A lone tryptophan stands out among the many aspartates of this site on an NLI interacting factor-like phosphatase from Micromonosporaceae. The binder is a nanobody. Nothing here rests on binding measurements: every structure and outcome is computed.

Target sequence: MTALPPIWLLDVDGVLNVTSPAWGGVPDRHQVWSAADSYAYRFCWAPGLIDRIHDLHRDGVVEVVWCTTWCAEADLLERLWALPALRRAFTAPFRDAEASAAKLAAARQVLADGRRLVWTDDLEVPTGGPVYDELTAHGRALLIRPATSHGLRRRHLNEIEIFARNPSTGDA

Starting nanobody: QLQLVESGGGLVQAGGSMRLSCAASRNIANYFAGWHRQAPGKQRELVAKIEGSSTNYADSVKGRFTISRDNTKNTVYLQMNSLKVEDTAVYYCAAGPTGSKFRYWGQGTQVTVSS

Backbone model:
């Protein structure tokens, strides 16, 4: 009889994988080989942030869904970070404008499906204007655009948890 | 936010040379940059990448193409020598912060190599 948790559309680069994590603690670093790009990316992240996301997902507070150009290879990240297999918002290896369109379409689809939305992306999340007004019109969306070099902070996760645990504000 | 604009493309005969330029709208010294190309009916492929002083090339262009950058002009270059008909493609400049996938892309410039 419990309301479904919000869908959390989660990006990777500029959100989790960043140059100077602002979470606190000692960052972890690891090379991630992308077969699609034939290239080894040097990841840097805050382990505490990953753990906090895992806890919120495991406890049913949010439903985390990958919304990232990494979607086709997200199993690499799940293994790296010891996360369960998570849903992907899309499976095609979109790039540039196609990726931007696919991410916005995913955000709209979450709301069209009657679910509450959390969307964290350092480039794609609107900060104002018609798209922002559309997504936030009924109090069912939390939009977070972290700084590209720092990613998500503890205060962002606190906002997400508060939003997720208070579903009555979003029922229309 | 960061804009990339390619120039220098056009028609060239096989065996010839051409230099592509990619102007960035702001300082990208701490970014990696690269060139991709897409021939008709083919997938886009990485041609060359520069990160700091380190360079990387696709096997098909090694010894013929040279990527370089001038951080004072916020510009990345691709010097293409000994061009072949199979080098015909749209060439895209791309850049991204170290450690991430390419995040910023130019509109592309056509390179056509005639026999």
């Amino acid at each position: 009889m419990t309301a479904l948790p919000p869908i959390w559309l989660l990006d990777v680069d500029g959100v989790l994988n960043v140059t100077s994590p602002a979470w606190g603690g000692v960052p972890d670093r690891h090379q991630v080989w992308s077969a699609a790009d034939s290239y080894a990316y040097r990841f840097c992240w805050a382990p505490g942030l990953i753990d906090r996301i895992h806890d919120l997902h495991r406890d049913g507070v949010v439903e985390v869904v990958w919304c990232t150009t990494w979607c086709a290879e997200a199993d690499l990240l799940e293994r790296l970070w010891a996360l369960p297999a998570l849903r992907r918002a899309f499976t095609a290896p979109f790039r540039d404008a196609e990726a931007s369109a696919a991410k916005l379409a995913a955000a709209r689809q979450v709301l069209a499906d009657g679910r509450r939305l959390v969307w964290t992306d350092d480039l794609e999340v609107p900060t104002g204007g018609p798209v922002y007004d559309e997504l936030t019109a009924h109090g069912r969306a939390l939009l977070i655009r972290p700084a590209t070099s720092h990613g998500l902070r503890r205060r962002h996760l606190n906002e997400i948890e508060i939003f997720a645990r208070n579903p009555s504000t979003g029922d229309a | 936010q960061l804009q990339l604009v390619e120039s220098g493309g056009g028609l060239v005969q096989a065996g010839g040379s051409m230099r592509l330029s990619c102007a960035a709208s702001r300082n990208i010294a701490n970014y990696f940059a690269g060139w991709h190309r897409q021939a008709p009916g083919k997938q886009r492929e990485l041609v060359a990448k520069i990160e700091g002083s380190s360079t990387n090339y696709a096997d098909s262009v090694k010894g013929r193409f040279t990527i370089s950058r001038d951080n004072t002009k916020n510009t990345v270059y691709l010097q293409m020598n000994s061009l072949k008909v199979e080098d015909t493609a749209v060439y895209y400049c791309a850049a991204g912060p170290t450690g991430s996938k390419f995040r910023y892309w130019g509109q592309g410039t056509q390179v056509t190599v005639s026999s």

Numbering runs sequentially along each chain, not by an antibody scheme. The tryptophan is target Trp70, and at the outset it lies against Lys101 of the binder's CDR3 loop. Each step mutates the parent, meaning the best design so far.

## Step 1: Lys101Phe/Arg103Tyr

Is the Lys101Phe/Arg103Tyr variant predicted to bind more strongly than the starting design? No, far more weakly. In the parent, Lys101 forms salt bridges with target Asp37 and Glu73, and Arg103 forms one with target Asp122. The variant cannot be placed reliably, plausibly because neutral rings cannot replace these charge pairs.

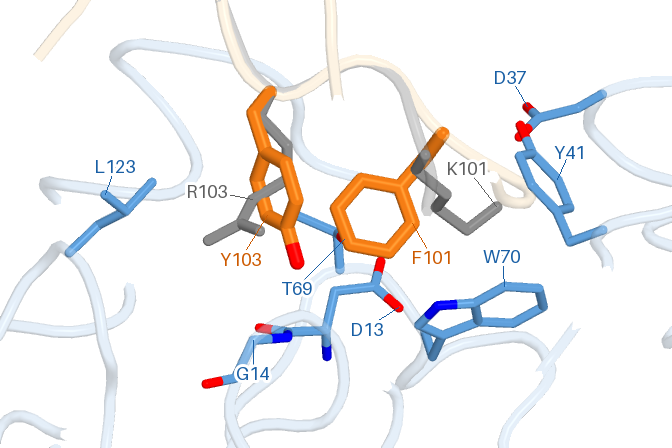
Lys101Phe/Arg103Tyr laid onto the parent's pose, with old side chains gray, new ones orange, and target residues including Asp37 and Trp70 blue. Here and below, any dashes link polar atoms that lie close in one sampled model; the text counts only contacts that most of the models share.

## Step 2: Lys101Arg

Might Lys101Arg make this a weaker binder? Not weaker; it is predicted to be stronger, and becomes the parent. Arginine keeps both salt bridges, the hydrogen bond to target Ser34 and the packing against target Tyr41 and Trp70. It also hydrogen bonds to the backbone of target Thr69, a residue lysine only rested against. Its flat, donor-rich guanidinium group probably suits this acidic, aromatic pocket.

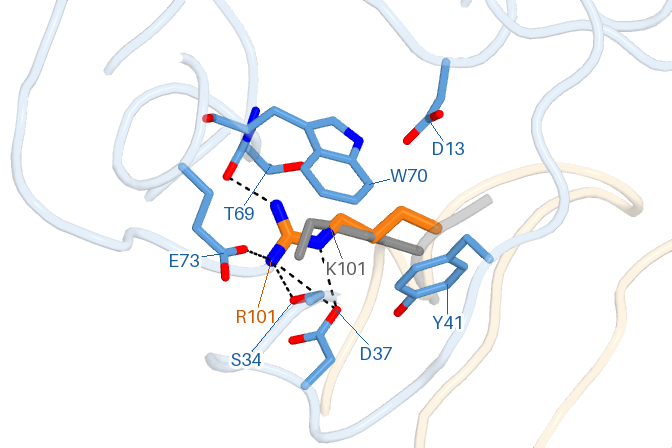
Lys101Arg among target Ser34, Asp37, Tyr41, Thr69, Trp70 and Glu73.

## Step 3: Lys49Tyr/Tyr104Arg

Assume Lys49Tyr/Tyr104Arg is introduced. Is binding predicted to drop? Yes, so the parent stays. In CDR2, Tyr49 still lies against target Tyr39 but lacks lysine's hydrogen bond to it. In CDR3, Arg104 gives up tyrosine's packing against target Leu123 and only grazes the surface. Either loss could contribute.

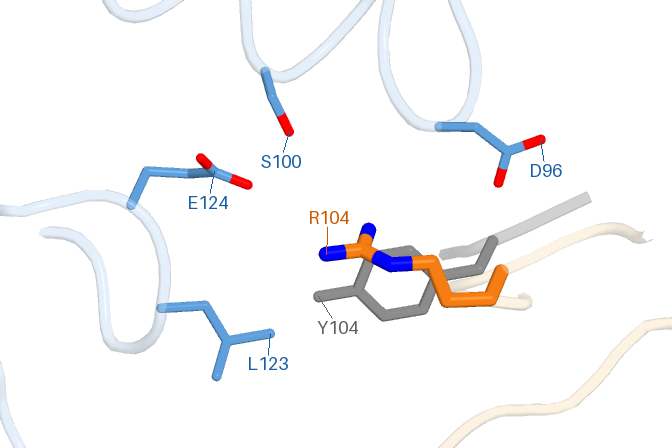
Tyr104Arg near target Asp96, Leu123 and Glu124.

## Step 4: Gly99Ile/Arg101Lys

Suppose we need a binder at least as good as the parent. Does Gly99Ile/Arg101Lys clear that bar? No, it is predicted to fall far short. Binder Gly99 makes a backbone hydrogen bond to target Asn17, whereas the variant has no dependable placement. Restoring lysine undoes an earlier gain, and branched isoleucine may also disturb a loop shape that glycine allows.

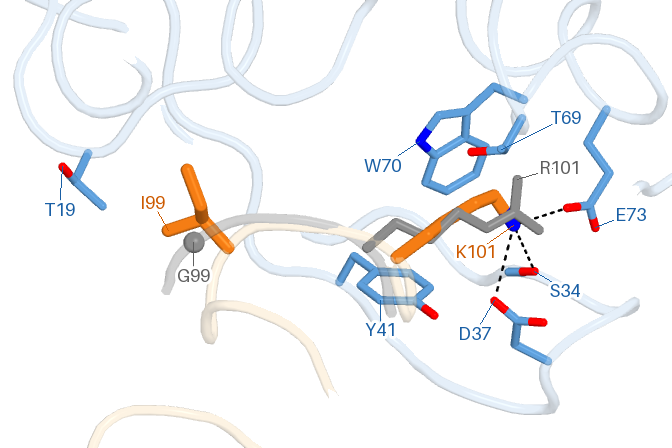
Gly99Ile/Arg101Lys with target Thr19, Asp37, Trp70 and Glu73.

## Step 5: Gly96Ser/Ser100Tyr

Is Gly96Ser/Ser100Tyr a stronger binder than the parent? Yes, by prediction, and both CDR3 mutations are carried forward. Where Ser100 meets only target Asp13, Tyr100 also covers target Gly14, Asn17, Val18, Thr19 and Thr148, hydrogen bonding to the backbones of both threonines. Binder position 96 makes no lasting contact before or after. The ring is the visible gain, but Ser96 could help by shaping the loop.

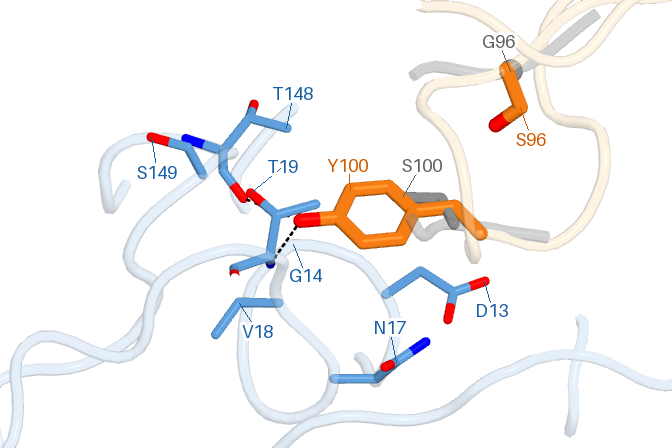
Gly96Ser/Ser100Tyr with target Asp13, Val18, Thr19 and Thr148.

## Step 6: Pro97Tyr/Arg101Trp

Could Pro97Tyr/Arg101Trp weaken binding? Yes, the computed binding is weaker. The nanobody docks differently: Pro97 had brushed target Thr148, while Tyr97 rests on target Asp96, and Trp101 keeps none of arginine's contacts. A bulky, neutral indole seems ill suited to the acidic pocket, though losing proline may also alter CDR3.

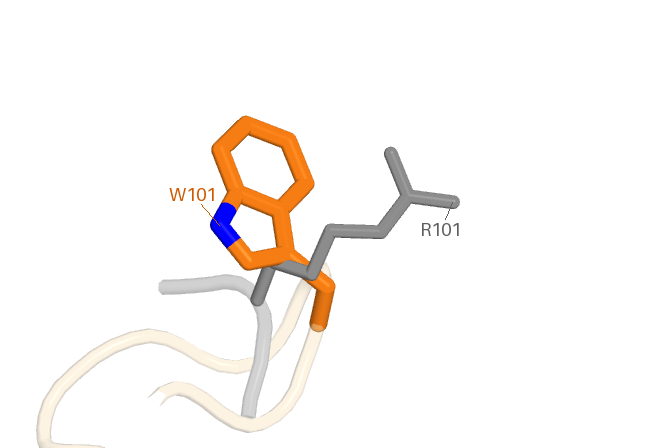
Arg101Trp, with the parent laid onto the new pose and no target residue close enough to draw.

## Step 7: Phe102Arg

If Phe102Arg is introduced, is binding predicted to drop? Yes, steeply. Phe102 in CDR3 has no persistent target contact, whereas arginine forms salt bridges with target Asp11 and Asp122. However, the binder shifts: its Phe32 and Lys49 leave target Tyr39, and its Glu51 loses a salt bridge to target Arg42. The new charge pairs apparently cost more elsewhere than they bring.

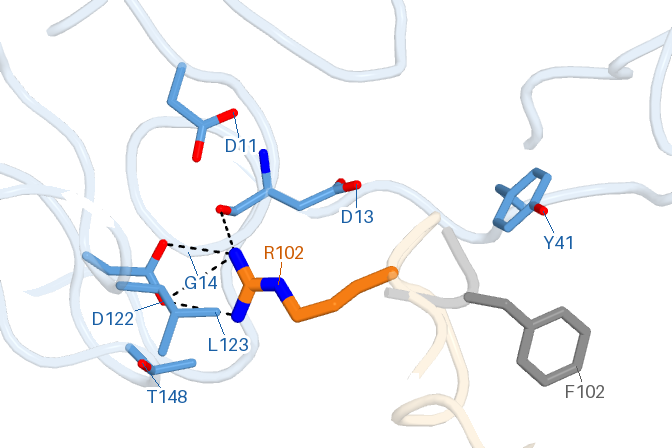
Phe102Arg near target Asp11, Asp13 and Asp122.

## Step 8: Tyr100Ser/Tyr104Leu

Does Tyr100Ser/Tyr104Leu at least match the parent? No, its predicted binding falls far short. Ser100 retains only target Asp13 from the ring's broad footprint, and Leu104 loses a glancing contact with target Leu123. Lost bulk at position 100 is a likely cause, but the two effects are not separated.

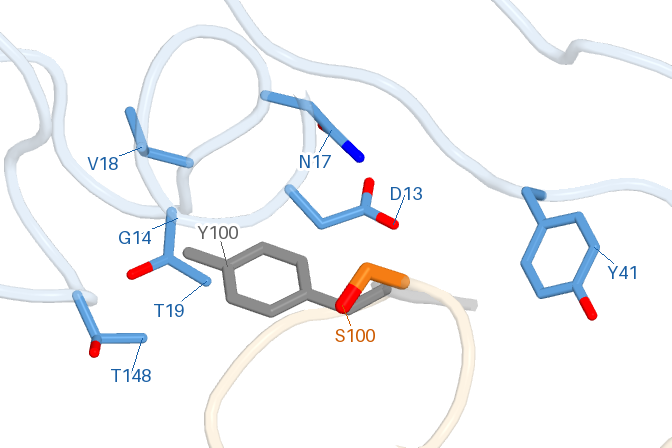
Tyr100Ser beside target Asp13, Thr19 and Thr148.

## Step 9: Tyr100Ile

Is the Tyr100Ile variant a stronger binder than the parent? No, it is predicted to be about equivalent, and tyrosine stays. Like serine, isoleucine contacts only target Asp13, although binder Phe102 gains a backbone hydrogen bond to target Tyr41. Tyrosine's hydrogen bonds therefore look dispensable, and a sizeable hydrophobic side chain may be enough.

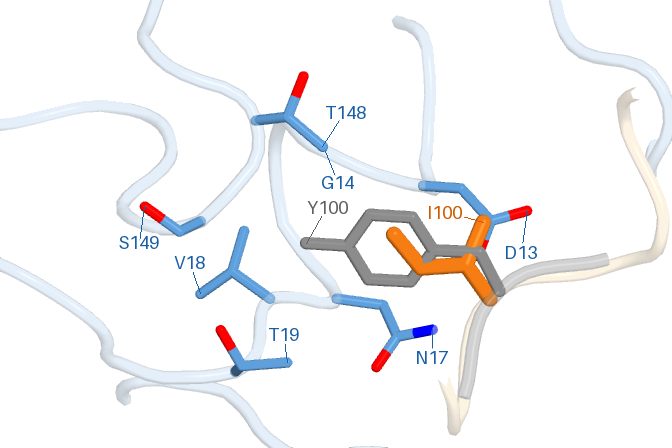
Tyr100Ile with target Asp13, Val18 and Thr148.

## Step 10: Tyr100Gln/Arg103Tyr

Would Tyr100Gln/Arg103Tyr make a weaker binder? Yes, weaker as modelled. Gln100 keeps only the contact with target Asp13. In a shifted pose, Tyr103 stays against target Leu123 and reaches target Thr69, Asp96 and Glu124, but the salt bridge to target Asp122 is gone. The added contacts seem not to repay the combined loss of ring and charge.

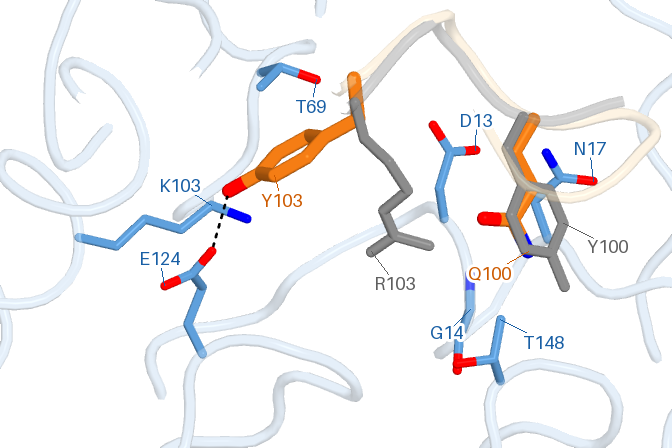
Tyr100Gln/Arg103Tyr with target Asp13, Thr69 and Glu124.

## Step 11: Tyr100Ser/Arg101Lys

Assume Tyr100Ser/Arg101Lys is made. Is binding expected to drop? Yes, sharply. These reversions remove the ring beside target Thr19 and the guanidinium beside target Trp70. The modelled complex is too uncertain to show new contacts, but the direction agrees with steps 2 and 5.

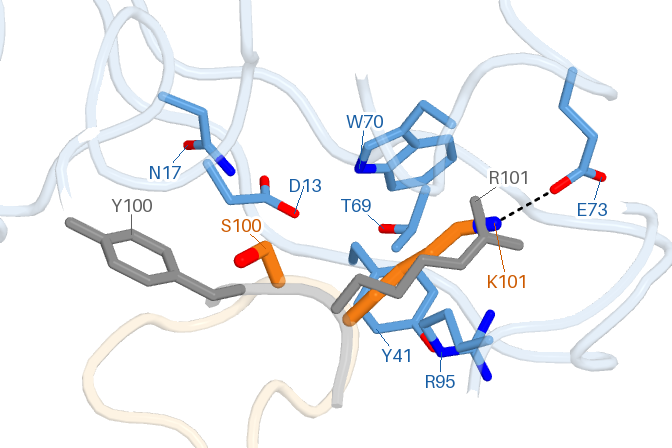
Tyr100Ser/Arg101Lys with target Asp13, Tyr41, Trp70 and Glu73.

## Step 12: Phe32Leu/Lys49Tyr

With the parent as the bar, does Phe32Leu/Lys49Tyr clear it? Yes, it is predicted to surpass it, and becomes the new parent. Binder positions 32 (CDR1) and 49 (CDR2) touch target Tyr39 both before and after, so the contacts do not explain the gain. The new pair may fit that ring better, or benefit from removing a positive charge near target Arg42. Tyr49 also appears in the unfavorable step 3, so its accompanying mutation seems to matter.

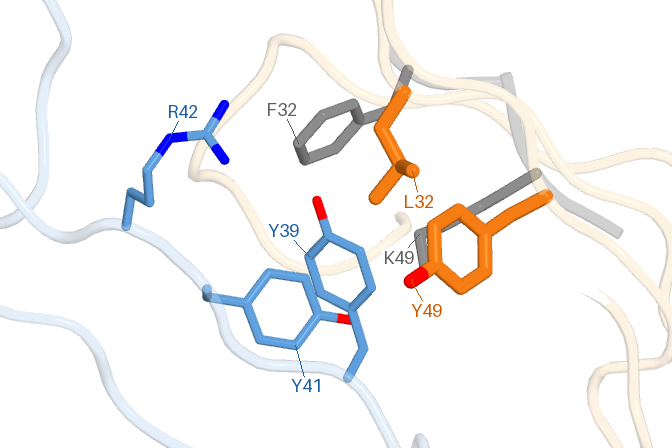
Phe32Leu/Lys49Tyr beside target Tyr39, Tyr41 and Arg42.

## Step 13: Thr98Glu/Arg101Gly

Is Thr98Glu/Arg101Gly predicted to bind more strongly than the parent? No, far more weakly. The nanobody sits differently, and neither new CDR3 residue holds on to the target. Thr98 only skims target Thr19 and Arg42, so emptying the pocket that Arg101 fills is probably the greater loss. An extra negative charge near this acidic site may also hurt.

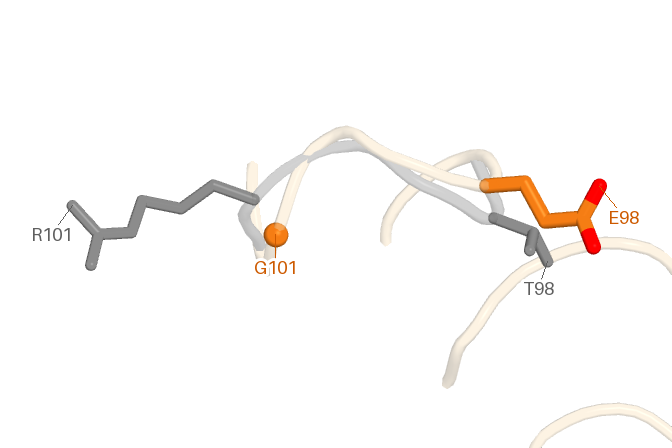
Thr98Glu/Arg101Gly, with the parent laid onto the new pose and no target residue within drawing range.

## Step 14: Tyr100Asp

Might Tyr100Asp weaken the binder? Yes, greatly, according to the prediction. Aspartate abandons most of the ring's contacts and sets a negative charge against target Asp13. Binder Arg101 also loses its hydrogen bond to target Thr69. Since isoleucine is tolerated with a similarly small footprint, charge repulsion is the likely problem.

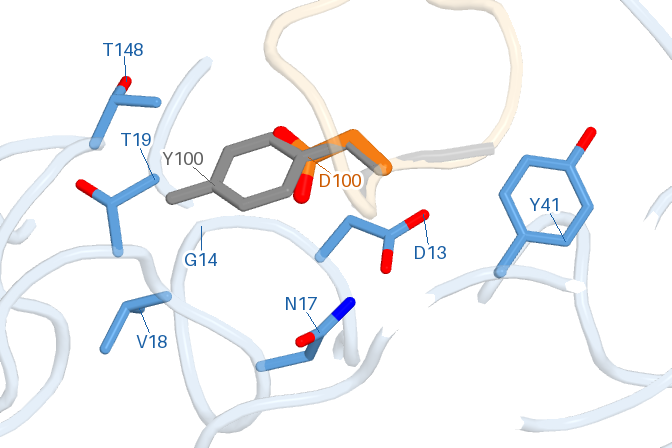
Tyr100Asp with target Asp13, Gly14 and Thr19.

## Step 15: Asn56Asp

Suppose Asn56Asp is introduced. Is binding predicted to drop? No, it is predicted to rise, and the mutation is kept. Neither residue at this CDR2 position makes lasting contact with the target. The only contact change is that binder Arg101 loses its backbone hydrogen bond to target Asp13, which leaves the gain unexplained.

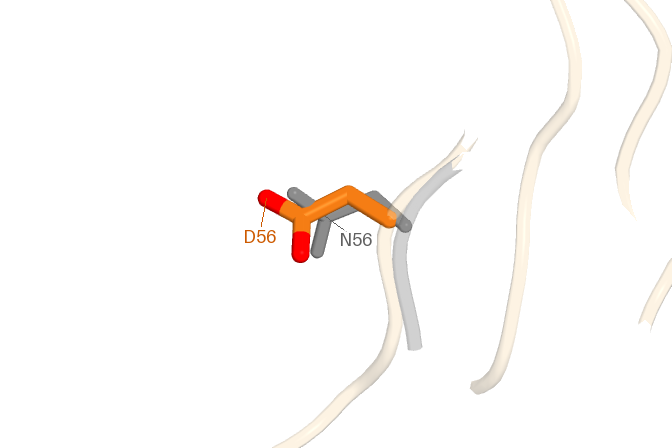
Asn56Asp, with no target residue near enough to draw.

## Step 16: Arg103Lys

Is the Arg103Lys variant at least as good as the parent? No, its predicted binding falls short. Lysine keeps the salt bridge to target Asp122 and the contact with target Leu123, and even adds a hydrogen bond to the backbone of target Asp13. These contacts do not account for the decline, though arginine's broader charged group may fit better.

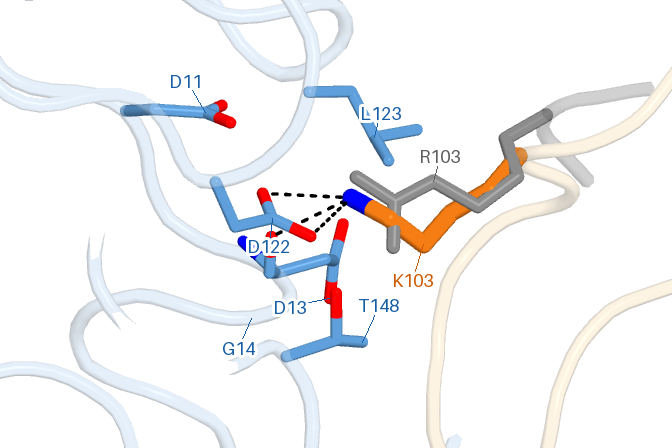
Arg103Lys near target Asp13, Asp122 and Leu123.

## What the target wants

The best design carries Phe32Leu/Lys49Tyr/Asn56Asp/Gly96Ser/Ser100Tyr/Lys101Arg. It is predicted to bind far better than the start, with a confidently modelled interface.

Final sequence: QLQLVESGGGLVQAGGSMRLSCAASRNIANYLAGWHRQAPGKQRELVAYIEGSSTDYADSVKGRFTISRDNTKNTVYLQMNSLKVEDTAVYYCAASPTGYRFRYWGQGTQVTVSS

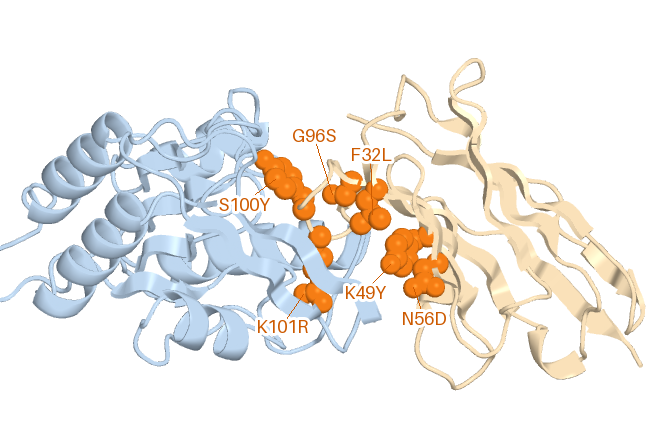
The whole final complex, with the target pale blue, the binder pale orange, and side chains that differ from the start as orange spheres.

The predictions favor a CDR3 with two arginines. Arg101 pairs with target Asp37 and Glu73 while lying against target Tyr41 and Trp70, and Arg103 pairs with target Asp122. Lysine does less well at either position. Binder position 100 favors a sizeable, largely hydrophobic residue, tyrosine or isoleucine, next to a retained Gly99.

A second patch centers on target Tyr39, where binder Leu32 and Tyr49 are favored as a pair and binder Glu51 bridges to target Arg42. Framework Arg44 and Trp105 meet target Asp96, though neither is varied here. Binder Asp56 is favored for no visible reason.

The predictions argue against a negative charge at position 100, against variants that strip the charge from 101 or 103, and against arginine at 102, whose new salt bridges come with lost contacts around target Tyr39.